Antibody mutations against the PLK1 polo box domain

Target, from the polo box domain of human serine/threonine-protein kinase PLK1: YLRTWFRTRSAIILHLSNGSVQINFFQDHTKLILCPLMAAVTYIDEKRDFRTYRLSLLEEYGCCKELASRLRYARTMVDKLLS

Starting Fv, with heavy (HC) and light (LC) chains each numbered sequentially: VH: EVQLVESGGGLVQPGGSLRLSCAASGFTVSSYDMNWVRQAPGKGLEWVGEIIEKDSGSTTHYAESVKGRFTISRDDSKNSLYLQMNSLKTEDTAVYYCARDPRDIASKGRVRDKDDPWGQGTTVTVSS VL: DIVMTQTPLSLSVTPGQPASISCKSSQSVQNDLGYTYLNWVLQKPGQSPQRLIYEVSNRFSGVPDRFSGSGSGTDFTLKISRVEAEDVGVYYCMQDLRLKTFGQGTKLEIK

Modelled complex:
């Protein structure tokens, strides 16, 4: 189920066998789950509430700065996985 | 057309209360982080507080100078933002603006919103 | 609270000349992921404020490229490469990492 993982100063990055990437942020205990098959992102906030966003909606409407910084970080981490 | 219109300002005595309204059109107010910002006569801008978008829990935060006295709320059915001001002081005298935070398109590294809506402001005067 | 300090508080510039405004924060406005929440806002005479720059150096749509932002850590700068008459007003830096705080403002005038 878990293919590989690595950590940075800010997060642990888990690459899953189904192609999903999970990022657990250390400072505030928030998480992102990127699902390329569903073209979706799930954000788990510090209160453990879940919200799933379609990538198409994030492109059209954007998001708040809190989620945006995490998504930009996640993109950088995914690029490191693919290199 | 994206618009914000503040109303409800007026003259009030110290210790009094006043409720400001901000009517939004051209966008859904609950989809954005929304702010109140004030400007005392001849002074600079001061952030008063915010209400976070509905999908992120609608949490409110306040500047220390107003915490415990001011309450921000949103009525989604009226597409409106409110500022309830209690225990008013003379230093609360200002023009009050509502303002929409931009949304960020993370894949593009830029903000989405071209229109940068602030309302025209409503004047609150706290005087004995 | 993060305090934002601007210098100068007033600036008088000949049209066509450059202008530079400094903003210092009392502590870092960078989050733990490396993103810096430093913005610039302009209020023209008799108008509501308008956004100019977000995340240090990114212009909002419709902002001319003669406006540029730079800086890191706690020291930030807004530059106007060639001041025009429509640039008059009060410029504020603003952080939105933790709550929001504005600088005192810098009034730009044409001489």
């Amino acid at each position: 189920y878990l293919r590989t993982w690595f950590r940075t100063r800010s997060a642990i990055i888990l690459h899953l066998s189904n192609g999903s990437v999970q990022i657990n942020f250390f400072q505030d205990h928030t998480k992102l789950i990127l699902c390329p098959l569903m073209a979706a992102v799930t954000y788990i906030d510090e209160k453990r509430d879940f919200r799933t966003y379609r990538l198409s909606l994030l492109e059209e409407y954007g998001c708040c700065k809190e989620l945006a910084s995490r998504l930009r970080y996640a993109r950088t981490m995914v690029d490191k996985l693919l290199s | 057309e994206v618009q914000l219109v503040e109303s409800g300002g007026g003259l009030v005595q110290p210790g009094g209360s006043l409720r400001l309204s901000c009517a939004a059109s051209g966008f859904t107010v609950s989809s954005y982080d929304m702010n109140w910002v004030r400007q005392a006569p001849g002074k600079g801008l001061e952030w008063v507080g915010e209400i976070i978008e509905k999908d992120s829990g609608s949490t409110t935060h306040y500047a220390e100078s107003v915490k415990g006295r001011f309450t921000i709320s949103r009525d989604d059915s009226k597409n409106s933002l409110y500022l309830q001001m209690n225990s008013l002081k003379t230093e609360d005298t200002a023009v009050y603006y509502c303002a929409r935070d931009p949304r960020d398109i993370a894949s593009k590294g830029r903000v989405r919103d071209k229109d940068d809506p602030w309302g025209q402001g409503t004047t609150v005067t706290v005087s004995s | 609270d993060i305090v934002m300090t601007q210098t100068p508080l007033s600036l008088s510039v000949t049209p066509g000349q450059p202008a530079s405004i400094s903003c210092k924060s009392s502590q870092s406005v960078q989050n733990d992921l490396g993103y810096t929440y430093l913005n610039w806002v302009l209020q023209k005479p008799g108008q509501s404020p308008q956004r100019l720059i977000y995340e240090v150096s990114n212009r909002f749509s419709g902002v001319p490229d003669r406006f540029s932002g730079s800086g890191s850590g706690t020291d930030f700068t807004l530059k106007i490469s060639r001041v025009e008459a429509e640039d008059v007003g009060v410029y504020y830096c603003m952080q939105d990492l933790r709550l929001k705080t504005f600088g005192q403002g810098t009034k730009l005038e044409i001489k």

Every structure and binding effect described here is computed, not measured.

1. HC I52 has no steady target contact, while HC R112 lies against target E60 and Y61 and hydrogen-bonds to the E60 backbone. What do HC I52K and R112L do? Result: Predicted binding is stronger, and this mutant becomes the incumbent. HC K52 forms a salt bridge with target E66, despite nearby K65, and HC L112 rests on target Y61. The new charge pair plausibly helps, though neither mutation is tested alone.

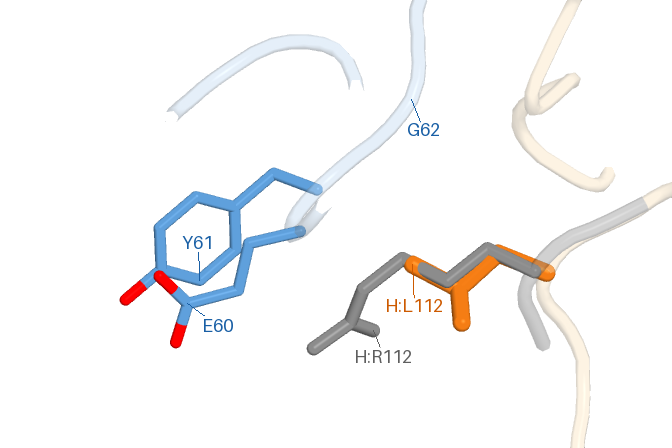
HC R112L beside target E60, Y61 and G62, with the old side chain gray, the new one orange and target residues blue. Only one of the repeated predictions is pictured each time, with dashes for its possible hydrogen bonds; some don't hold up in repeat predictions, and the text doesn't count them.

2. HC A106 touches target A68 and L71, and LC E55 pairs with target R72. How do HC A106E and LC E55D fare? Result: The mutant ranks lower. HC E106 gains a salt bridge to target R75, but the shorter LC D55 loses the one to target R72. That loss, or placing a charge against nonpolar target L71, may outweigh the gain.

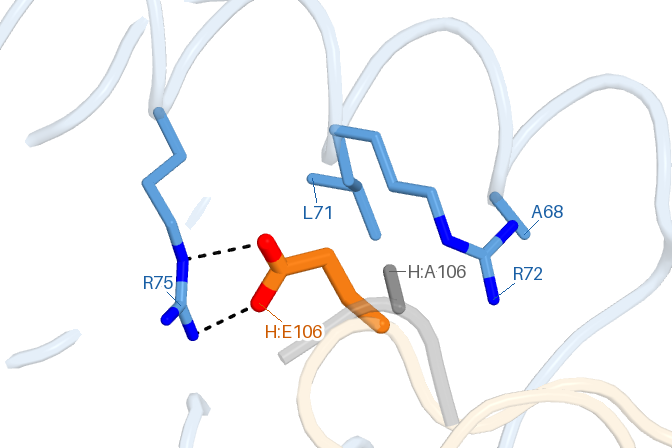
HC A106E with target A68, L71, R72 and R75.

3. HC R103 hydrogen-bonds to the target backbone at Y61 and G62, and LC L33 sits against target F25, R70 and Y73. What follows from HC R103I with LC L33F? Result: Computed binding goes down sharply. The mutant cannot be placed reliably, so contacts offer no explanation.

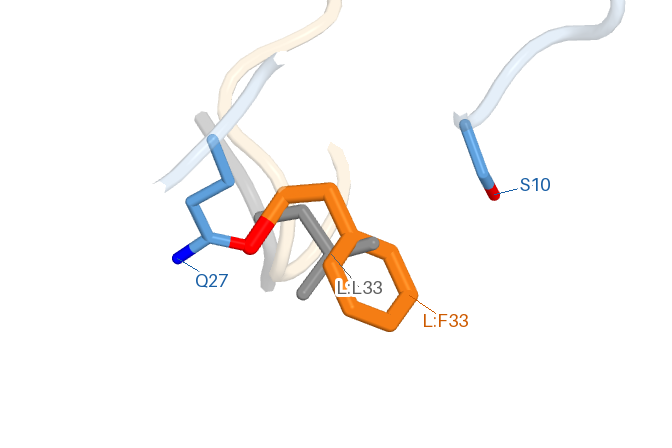
LC L33F near target S10 and Q27, with the incumbent overlaid on the mutant's pose.

4. HC K54 grazes target R51, while HC R103 lies along target Y61 to C63. What if both turn aromatic, as HC K54Y and R103F? Result: Predicted binding is far weaker, again without a trustworthy pose. Replacing HC R103 is common to this mutant and the previous one, making it a suspect.

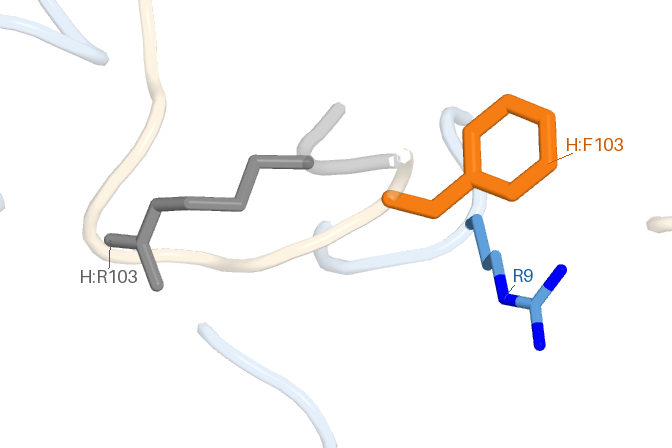
HC R103F near target R9, with the incumbent overlaid on the mutant's pose.

5. In CDR-H3, HC D104 shares a backbone hydrogen bond with target C63, touches A68 and pairs with R72, while HC I105 meets target E59. How do HC D104Y and I105S compare? Result: The mutant ranks higher and becomes the incumbent. HC Y104 gives up the salt bridge, keeps the backbone bond and covers target K65 and A68. HC S105 makes little contact, and the HC S107 backbone gains a bond to target E59. The ring may suit this helix surface, or the smaller serine may let the loop settle.

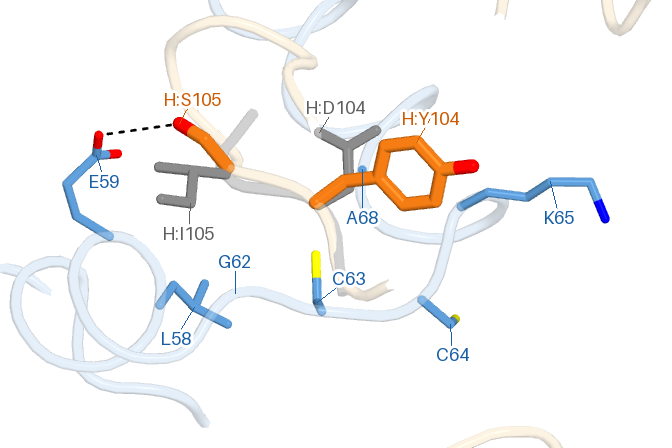
HC D104Y and I105S with target E59, C63, K65 and A68.

6. HC D55 forms a salt bridge with target R51, and HC R103 bonds to the target backbone. What comes of HC D55E with R103I? Result: Computed binding goes down. HC E55 preserves the bridge, whereas HC I103 touches target G62 and C63 without hydrogen bonds. Losing a polar side chain beside that backbone is a plausible cost.

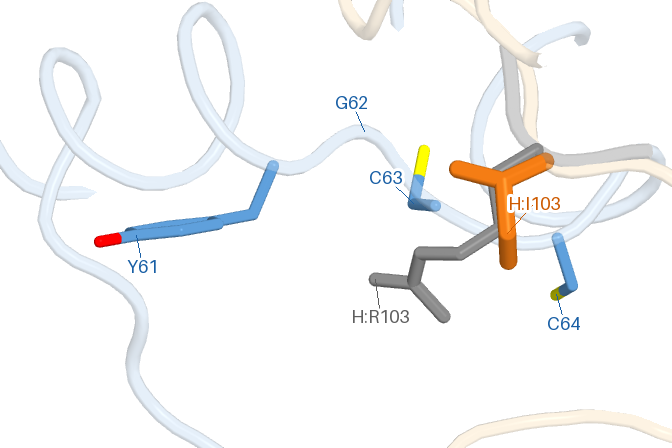
HC R103I with target Y61 through C64.

7. LC Y35 touches target S69 and R72 and bonds to the Y73 backbone, while HC R103 bonds to target Y61 and G62. Where do HC R103Y and LC Y35W rank? Result: About level, so the incumbent stays. Those bonds disappear, but HC Y103 lies along target G62 to C64, and LC W35 covers target A68, S69 and R72. Broader packing and new hydrogen bonds elsewhere may compensate.

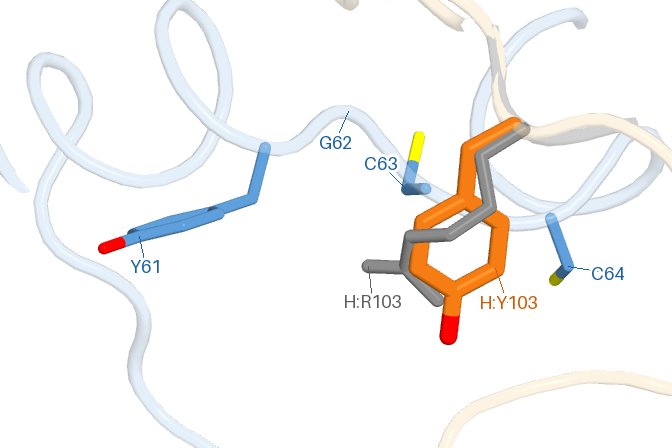
HC R103Y with target Y61 through C64.

8. HC Y104 covers target K65 and A68, and HC L112 touches target Y61. What do HC Y104F and L112H change? Result: Predicted binding is about the same, and neither is kept. HC F104 reproduces the tyrosine's contacts, suggesting that the hydroxyl is dispensable. HC H112 adds a bond to the target E60 backbone without evident benefit.

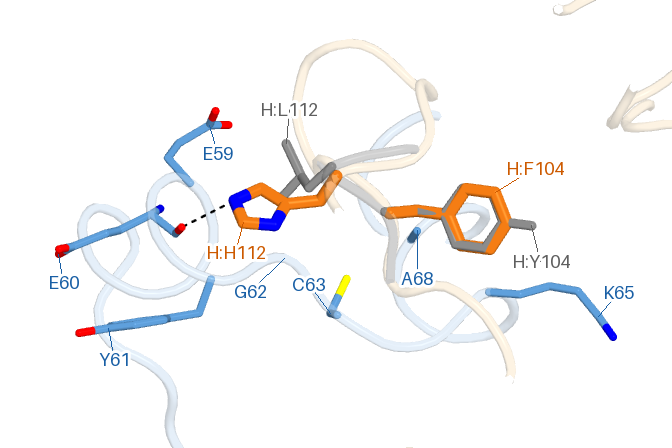
HC Y104F and L112H with target E60, Y61, C63, K65 and A68.

9. In CDR-L1, LC Y35 contacts target S69, R72 and Y73. What does LC Y35V do alone? Result: Computed binding goes up slightly, making this the incumbent. LC V35 touches only target S69, so the contacts do not explain the gain.

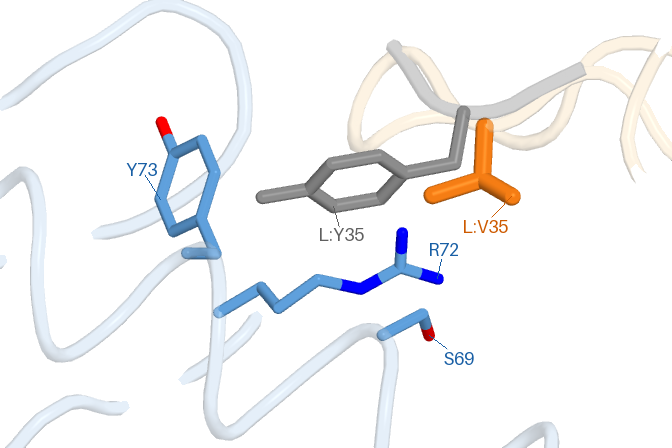
LC Y35V with target S69, R72 and Y73.

10. HC R103 hydrogen-bonds to target Y61 and G62, and LC N31 to target S69. How do HC R103L and LC N31V fare? Result: The mutant ranks far lower. HC L103 still touches target G62 and C63, while LC V31 merely brushes target Q27. Neither side chain can hydrogen-bond, which probably contributes.

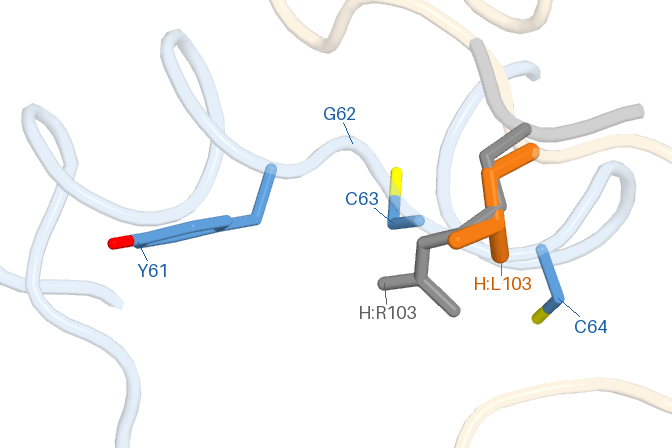
HC R103L with target Y61 through C64.

11. LC L33 nestles among target F25, R70 and Y73. What is the effect of LC L33Q? Result: Computed binding hardly moves, and the incumbent remains. Glutamine keeps those contacts and bonds to target S69, perhaps offsetting the cost of burying a polar group.

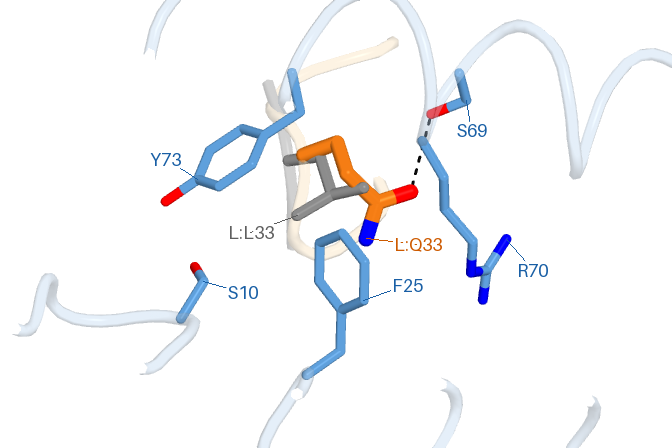
LC L33Q with target F25, S69, R70 and Y73.

12. LC N31 bonds to target S69, and LC K100 sits near the like-charged target K65. What happens with LC N31Y and K100T? Result: Predicted binding is much weaker, although the like-charge pairing is gone. LC Y31 bonds to target D28 and R70 instead of S69, and HC D55 loses its salt bridge. The bulky ring may shift how the antibody sits.

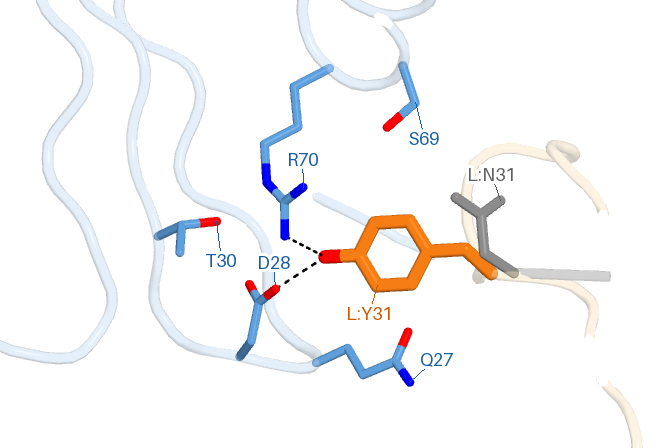
LC N31Y with target Q27, D28, S69 and R70.

13. HC D55 pairs with target R51, and HC L112 rests on target Y61. Where do HC D55Y and L112Y rank? Result: Roughly even with the incumbent, which stays. HC Y55 hydrogen-bonds to target R51, and HC Y112 spreads over target E59 to G62. Contacts lost elsewhere in CDR-H3 may cancel any gain.

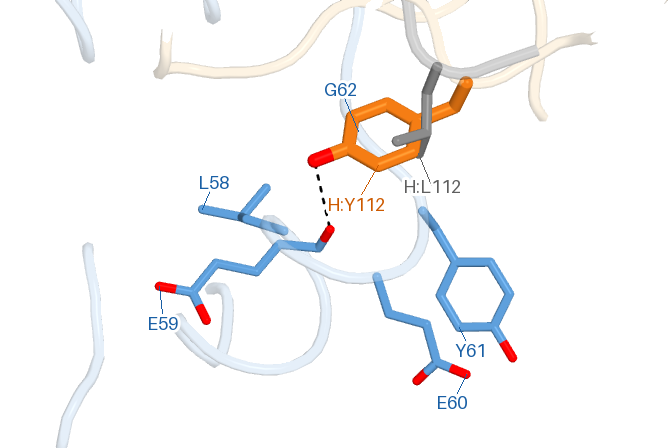
HC L112Y with target L58 through G62.

14. What does HC D55G do, removing the side chain that pairs with target R51? Result: Predicted binding is essentially unchanged, and the aspartate stays. Glycine reaches target R51 through a backbone hydrogen bond, suggesting that the salt bridge is replaceable.

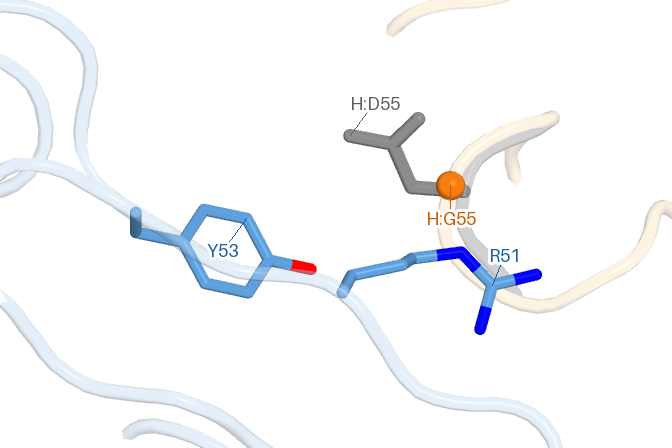
HC D55G with target R51 and Y53.

15. HC G109 skims target R72, and LC Y37 leans on target K65. How do HC G109Q and LC Y37D compare? Result: Computed binding goes down. HC Q109 lies against target R72 and LC D37 forms a salt bridge with target K65, but LC N31 and V35 both lose target S69, a possible cause.

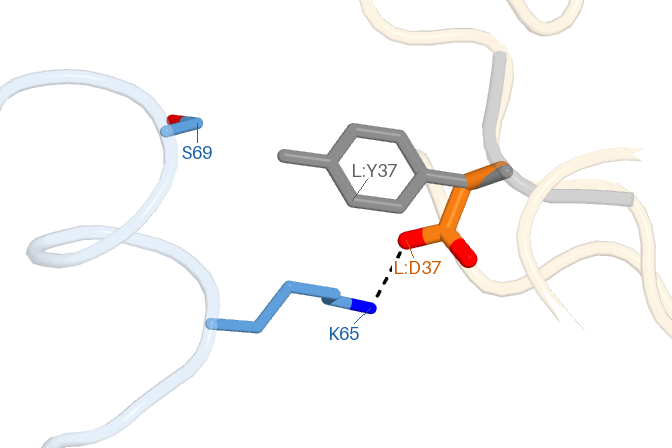
LC Y37D with target K65 and S69.

16. In the incumbent, HC S105 hydrogen-bonds to target E59 and HC A106 touches target L58. What follows from HC S105R and A106R? Result: The rank is similar, and neither is adopted. HC R106 reaches target L55 and pairs with E59, while HC R105 loses the serine's bond, perhaps an even trade.

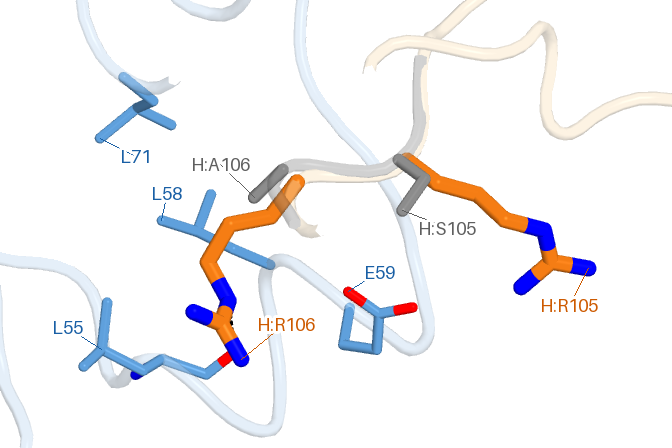
HC S105R and A106R with target L55, L58, E59 and L71.

17. HC K108 only brushes target R75, and LC L99 has no steady target contact. What do HC K108T and LC L99G do? Result: Computed binding holds about level, leaving the incumbent in place. HC T108 grazes target R72 and LC G99 stays clear, so both positions seem peripheral.

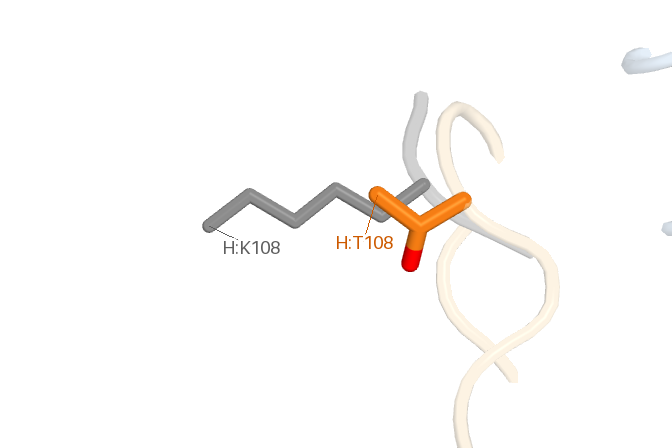
HC K108T, with no target residue near enough to draw.

The best design is mutant 9, which carries HC I52K, D104Y, I105S and R112L plus LC Y35V. Its predicted binding is far stronger than that of the starting Fv.

Final sequence: VH: EVQLVESGGGLVQPGGSLRLSCAASGFTVSSYDMNWVRQAPGKGLEWVGEIKEKDSGSTTHYAESVKGRFTISRDDSKNSLYLQMNSLKTEDTAVYYCARDPRYSASKGRVLDKDDPWGQGTTVTVSS VL: DIVMTQTPLSLSVTPGQPASISCKSSQSVQNDLGVTYLNWVLQKPGQSPQRLIYEVSNRFSGVPDRFSGSGSGTDFTLKISRVEAEDVGVYYCMQDLRLKTFGQGTKLEIK

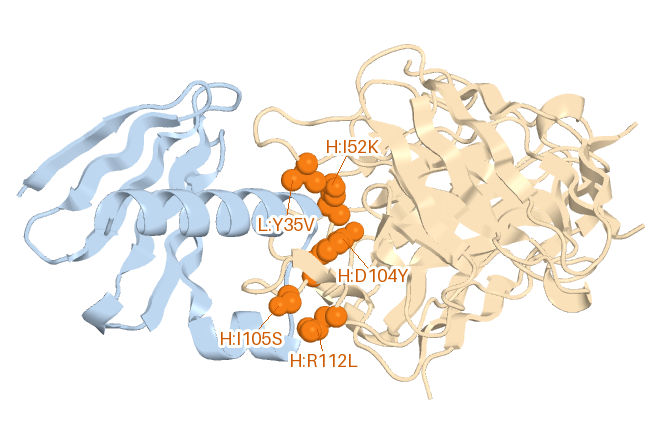
The final complex, with the target pale blue, the antibody pale orange and side chains that differ from the start as orange spheres.

The predictions favor a CDR-H3 that follows the target from L58 to A68. That means arginine at HC 103 for bonds to the target backbone, an aromatic ring at HC 104 against target K65 and A68, and serines at HC 105 and 107 near target E59. They also favor lysine at HC 52 opposite target E66, a small hydrogen-bonding residue at LC 31 for target S69, tyrosine at LC 37 on target K65, and glutamate at LC 55 to reach target R72. Most of these preferences are inferred from paired mutations or modelled contacts. Valine has a slight edge at LC 35, while HC 55, HC 112 and LC 33 tolerate some variety.

The predictions disfavor purely nonpolar residues at HC 103 and changes that pull LC N31 off target S69, although both are seen only in double mutants. A new salt bridge does not ensure stronger predicted binding when existing contacts are lost along the way.